User: The target is a head decoration protein from Oscillospiraceae: MASTNTTEHLQLNQWSGTDRPKMADFNADNQKIDGALHAHTADGAAHVSAQERAAWTGAVPVLGSYEGDGQPMQEISLGFSPAFGIVFAAGKNPFQPVDQTTVALRAAFLAGGGSSQAALITETGFSVLSSATPVSGRVAALNEAGVTYQYLVFR

The starting design is a 75-residue minibinder: NKEEFKIFLAALRKMFKQWKEDFEESFKKYFKEQGISLDDPAPKKLYKERMADLDEMEDAMLDALEKNIKAREKQ

Co-folded model of the target and the binder:
């Protein structure tokens, strides 16, 4: 039968001079060692895979859309602060003339450390603006009521 | 992979080219409807400045993408 004593962790046989080892006892120890090694290898692969997935997620753009609500500002929640990206009105020109010196901004670049007149990066996403007040020949138009906007951002 | 990213960059450049064409079309339509010559100082200034804005956006986006890819390739 199996030994009287076993190792602390894998409970392998610790033979004494009064024990009578059998092939089944050695095979059982080998199966325990094989299983422990497999579990260790699988655990290490899972940790590397999780780390690789996190890095991969950061390399892929995050795409989405929103509807303008017509207020001066709307917060678009992403759950993270984007490093950079672009936001624009779906299927429309990026700058629409509204008088001889002014365009409505229907597109904006989102840059870390900087902001455009029509959008700015926040701790959890970005804010989009609509305003009738011109600044340097531009009015913000990224939150117009009933307009569908799209964005492409990177973590 | 690098080939998929090159296809993405080409699509992005095509999008900015399309945006420039869309703006030019809307610009010409607006001033034609107003009866204003495109050679007048105000239309000329508006066009030049807004086209420069689109060029700056494209350059900034491409630069940010290239830096992002280089950082990932070292992983």
């Amino acid at each position: 039968m199996a030994s009287t004593n076993t190792t602390e962790h894998l409970q392998l046989n610790q033979w004494s001079g009064t024990d009578r080892p059998k092939m089944a006892d050695f095979n059982a120890d080998n199966q325990k060692i094989d299983g422990a090694l497999h579990a260790h290898t699988a655990d290490g692969a899972a940790h590397v895979s999780a780390q690789e997935r996190a890095a991969w997620t950061g390399a892929v753009p995050v795409l989405g859309s929103y509807e303008g609500d017509g207020q001066p500002m709307q917060e678009i929640s992403l759950g993270f602060s984007p490093a950079f990206g672009i936001v624009f009105a779906a299927g429309k020109n990026p700058f629409q003339p509204v008088d001889q010196t002014t365009v409505a901004l229907r597109a904006a670049f989102l840059a870390g450390g900087g902001s455009s007149q029509a959008a700015l990066i926040t701790e959890t996403g970005f804010s989009v603006l609509s305003s009738a007040t011109p600044v340097s020949g531009r009015v913000a138009a990224l939150n117009e009521a009933g307009v569908t906007y799209q964005y492409l951002v990177f973590r | 992979n690098k080939e998929e990213f090159k296809i993405f960059l080409a699509a992005l450049r095509k999008m900015f080219k399309q945006w420039k064409e869309d703006f030019e079309e809307s610009f010409k339509k607006y001033f034609k409807e107003q009866g204003i010559s495109l050679d007048d100082p105000a239309p000329k200034k508006l066009y030049k400045e807004r086209m420069a804005d689109l060029d700056e956006m494209e350059d900034a986006m491409l630069d940010a993408l290239e830096k992002n890819i280089k950082a990932r390739e070292k992983q």

Where do they meet?

Expert: Two binder helices lie across target strands bearing Phe84, Ile86, Phe95, Phe109 and Phe154. Nearby target loops supply polar partners, including Asn93 and Arg138. All structures here are models, and the binding outcomes are predictions drawn from them.

User: What does F23Y+M61R+R72Y do?

Expert: It ranks far worse than the start. The variant has no reliable pose, so its contacts are unknown. Binder Met61 originally sits against target Phe84, Phe109 and Phe154, and a charged arginine plausibly suits that greasy patch poorly, though the mutations are not separated here.

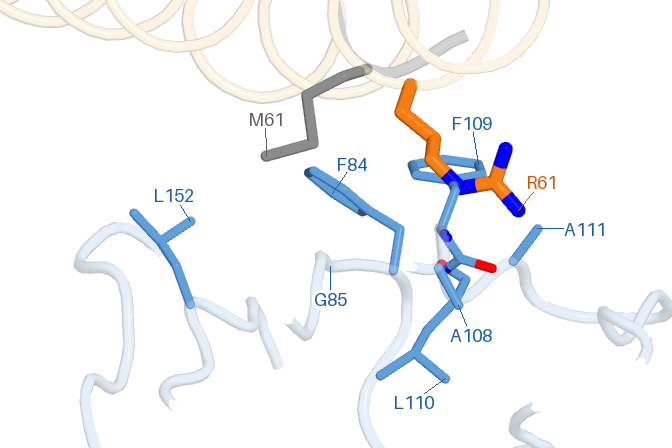
M61R near target Phe84 and Phe109, with the old side chain gray, the new one orange and target residues blue. These views use one predicted model apiece and draw its polar contacts as dashes; the discussion ignores those that don't recur across predictions.

User: And S26P+Y30L+A64G?

Expert: Predicted binding is far worse. In the first helix, Pro26 loses serine's hydrogen bond to target Asn93, while Leu30 keeps tyrosine's packing but not its bond to the target Asp99 backbone. In the second, Gly64 hardly reaches target Phe84. Proline and glycine also tend to destabilize helices, so several causes are possible.

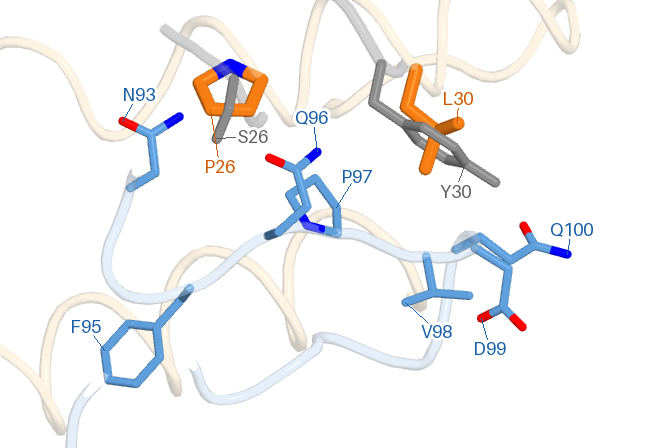
Y30L and S26P with target Asn93, Pro97, Val98 and Asp99.

User: What about S26L+L54Y+M57W?

Expert: This ranks far worse, and the model cannot place it confidently. In the start, binder Leu54 rests on target Pro94 and Phe95, and binder Met57 on target Ala107 and Ala108. Larger rings may crowd those surfaces, and Leu26 cannot make serine's hydrogen bond.

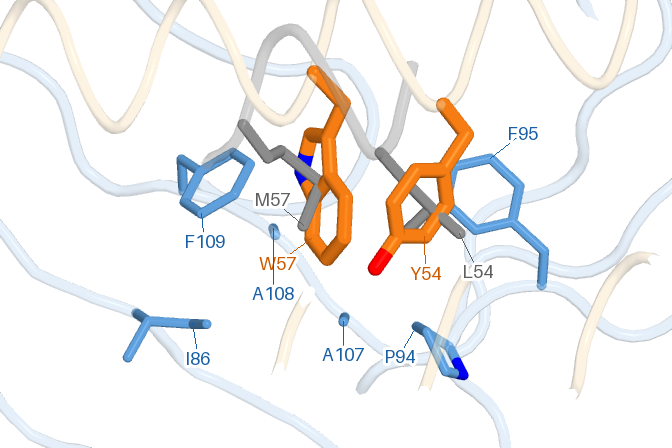
M57W and L54Y with target Pro94, Phe95, Ala107 and Ala108.

User: How does L46F+R50E+L65R fare?

Expert: Far worse in the ranking, with no dependable pose. Binder Arg50 lies near target Arg138, so glutamate might look attractive, but any benefit is hidden. The variant also enlarges binder Leu46, beside target Thr101 and Val103, and puts a charge where binder Leu65 meets target Phe84 and Phe154.

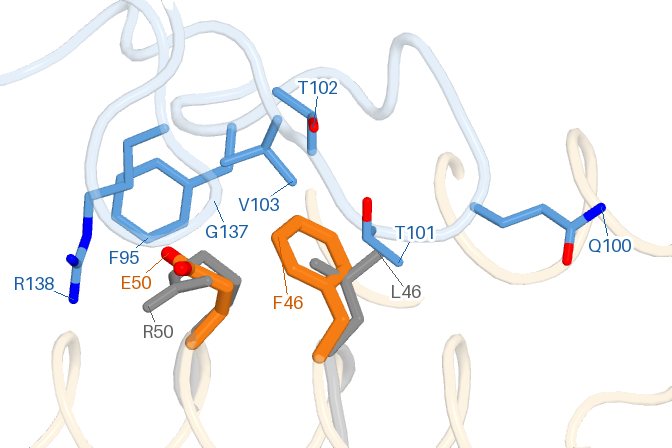
L46F and R50E with target Thr101, Val103 and Arg138.

User: What about F23Y alone?

Expert: It ranks about the same. The binder's ring still lies against target Phe95 and now also touches Pro97. The added hydroxyl seems tolerated, so it is unlikely to explain the first variant's drop by itself.

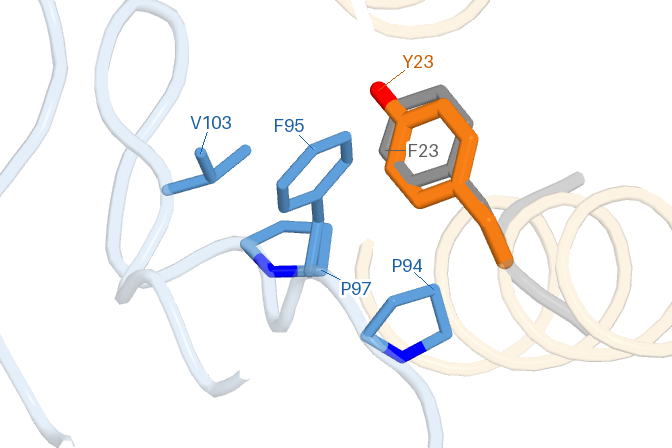
F23Y with target Phe95 and Pro97.

User: And A42V?

Expert: Predicted binding is essentially unchanged. Valine packs against target Gln100, which alanine only grazes, while binder Tyr30 loses its bond to the target Asp99 backbone. An added contact need not bring a net gain.

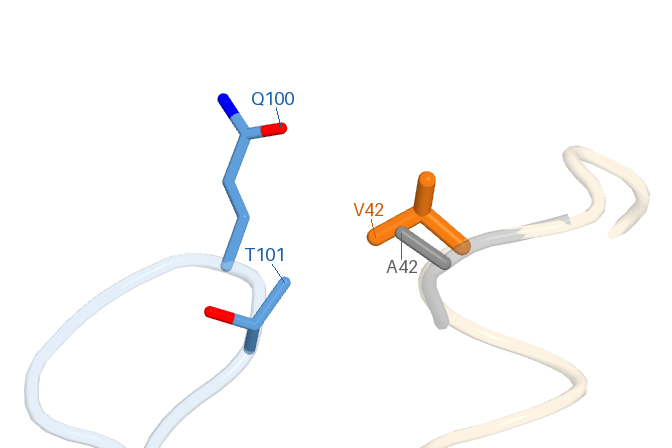
A42V with target Gln100 and Thr101.

User: What happens with R72K?

Expert: The ranking stays about level. Near the binder's C-terminus, arginine hydrogen-bonds to the target Gly58 backbone, whereas lysine simply touches target Ala55 and Gly58. That bond appears dispensable.

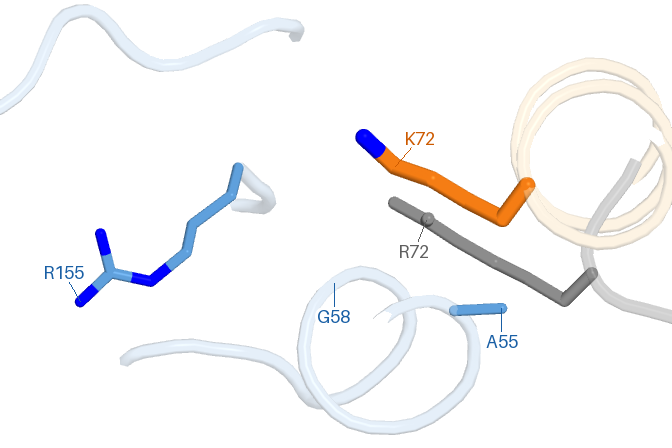
R72K with target Ala55 and Gly58.

User: And Y30Q+L46Y+L54A?

Expert: It is predicted to bind far worse, and its placement is uncertain. It removes the binder ring covering target Pro97, Val98 and Asp99, adds bulk beside target Val103, and shortens the side chain facing target Phe95. Any of these could contribute.

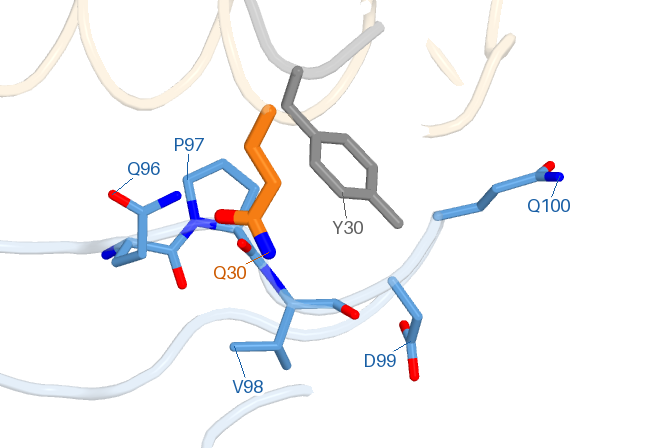
Y30Q with target Pro97, Val98 and Asp99.

User: What does L54V do?

Expert: It ranks worse. Leucine reaches both target Pro94 and Phe95, but the shorter valine keeps only Phe95. Reach probably matters here, and valine's branching is also less favorable in a helix.

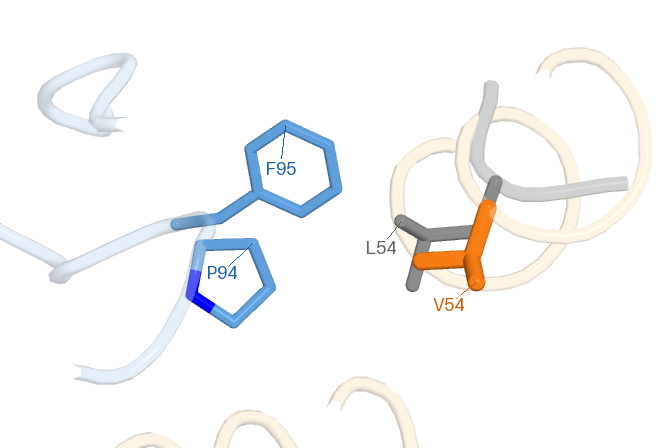
L54V with target Pro94 and Phe95.

User: And S26D?

Expert: Predicted binding gets worse, although aspartate still hydrogen-bonds to target Asn93. Elsewhere, binder Arg50 stops packing against target Arg138. The contacts give no clear explanation, though partly burying a charge could be costly.

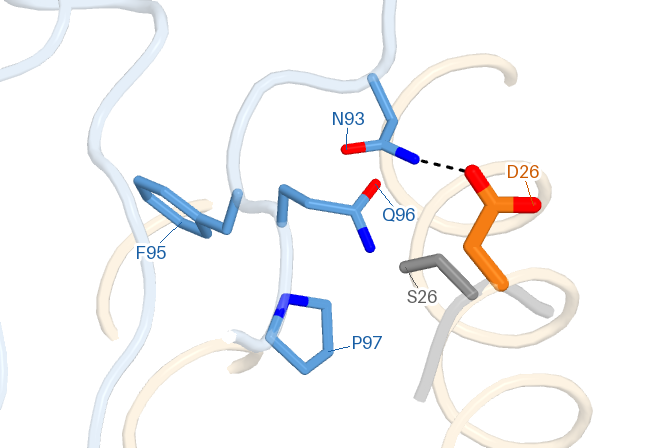
S26D with target Asn93 and Phe95.

User: What about R50L+D53A+L65Q?

Expert: That variant ranks far worse and yields no trustworthy pose. It removes the like-charge pairing of binder Arg50 with target Arg138, but also binder Asp53's salt bridge to that arginine. Gln65 meanwhile brings a polar group to the spot facing target Phe84 and Phe154. The individual costs cannot be separated.

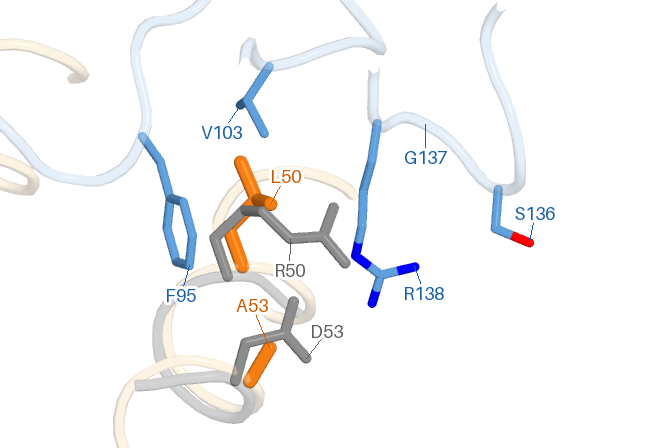
R50L and D53A with target Phe95, Val103 and Arg138.

User: How about M61L+A64E+N68K?

Expert: It ranks better and becomes the best design so far. Binder Leu61 keeps target Phe84 and Phe109 while trading Phe154 for Ile86. Binder Glu64 touches target Phe84, as alanine does. Binder Lys68 retains asparagine's contact with target Phe84, adds Phe154 and hydrogen-bonds to the Arg155 backbone.

Long charged side chains can lay their carbon stems on a ring while their tips stay exposed, which may help here. No single mutation can be credited, and all three carry forward.

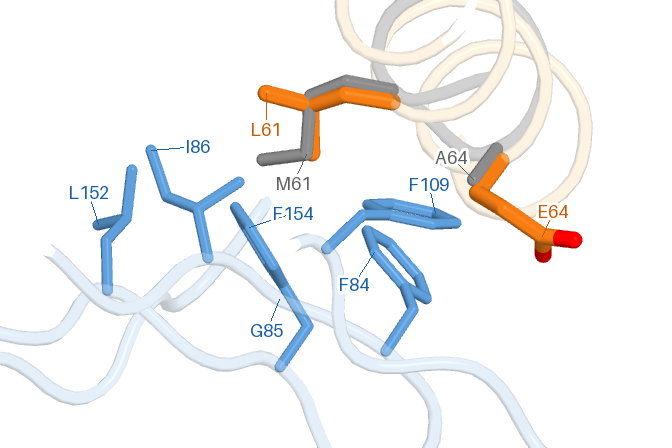
M61L and A64E with target Phe84, Ile86, Phe109 and Phe154.

User: On that design, what does L54M+M57F+K68E do?

Expert: It is predicted to bind far worse, with no convincing pose. Glutamate cannot donate lysine's hydrogen bond to the target Arg155 backbone. Phe57 may be too bulky against target Ala107 and Ala108, and Met54 may fit target Pro94 and Phe95 differently from leucine.

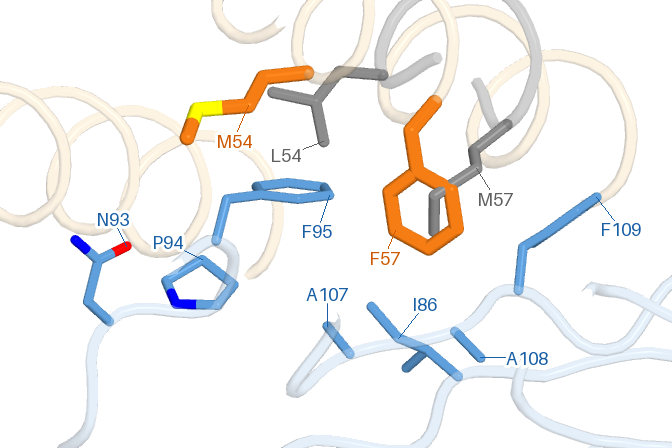
M57F and L54M with target Pro94, Phe95, Ala107 and Ala108.

User: And L61K?

Expert: This one mutation ranks far worse and leaves the pose unresolved. Binder Leu61 nestles among target Phe84, Ile86 and Phe109, where lysine would probably bury an unpaired charge. That fits the earlier variant containing M61R.

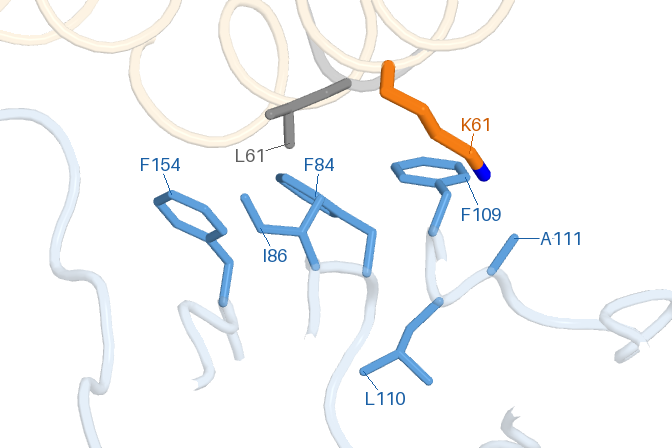
L61K with target Phe84, Ile86 and Phe109.

User: What about F23Y+R50G+R72F?

Expert: It ranks worse than the best design so far. Binder Tyr23 keeps target Phe95. Binder Phe72 touches target Trp56, replacing arginine's contact with Gly58 and its bond, in this design, to the Thr57 backbone. Gly50 gives up most of arginine's packing against target Phe95, Val103 and Arg138. Since F23Y alone is neutral in the starting design, the other mutations are likelier causes.

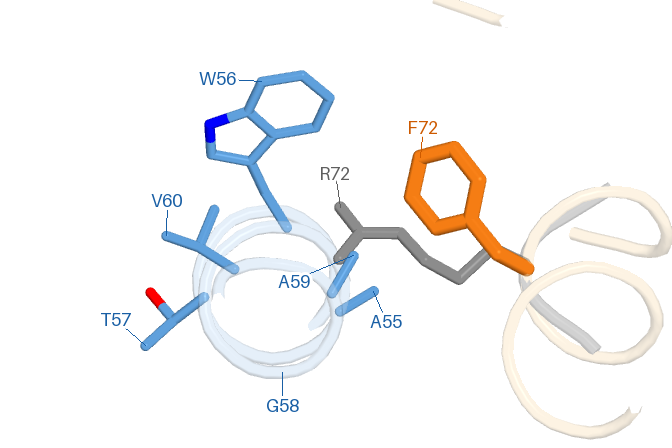
R72F with target Trp56, Thr57 and Gly58.

User: And E4M?

Expert: Predicted binding is better, so this mutation is kept. Near the binder's N-terminus, glutamate only brushes target Trp56, and methionine makes no consistent target contact. Binder Tyr30 also loses its bond to the target Asp99 backbone. The contacts do not explain the gain.

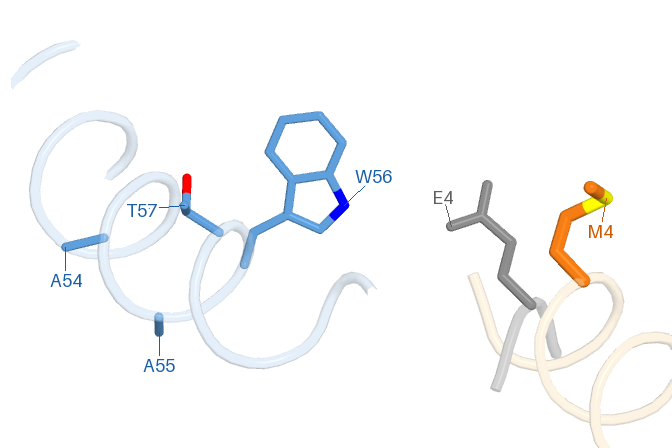
E4M with target Ala55 and Trp56.

User: Which design is best overall?

Expert: The one carrying E4M+M61L+A64E+N68K: NKEMFKIFLAALRKMFKQWKEDFEESFKKYFKEQGISLDDPAPKKLYKERMADLDEMEDALLDELEKKIKAREKQ

It ranks far better than the start, and its modeled interface is confident.

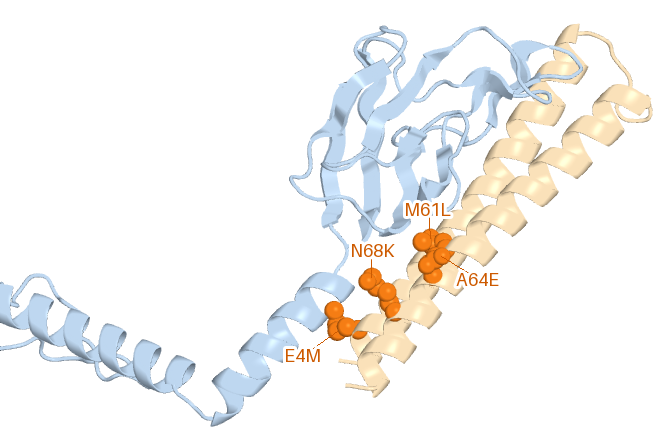
The final complex, with the target pale blue, the binder pale orange and side chains that differ from the start as orange spheres.

User: What does this target want from a binder?

Expert: The predictions favor a hydrophobic center: leucine at binder position 61 against target Phe84, Ile86 and Phe109, and leucine over valine at 54, reaching target Pro94 and Phe95. Binder position 23 accepts phenylalanine or tyrosine. Binder Phe8, Trp19, Tyr30, Leu46, Met57 and Leu65 also supply nonpolar packing in the model, though none is tested alone.

Around that center, the favored design pairs binder Ser26 with target Asn93 and binder Asp53 with target Arg138, keeping binder Arg50 against target Phe95. Binder Glu64 and Lys68, favored together with Leu61, lie along target Phe84. Binder position 72 accepts arginine or lysine, and methionine is preferred to glutamate at 4 for unclear reasons.

The predictions argue against positive charge at binder position 61, aspartate at 26 and shortening Leu54. On evidence from combined mutations only, they also discourage large rings at 46, 54 and 57, polar replacements for Leu65, and proline or glycine within the binding helices.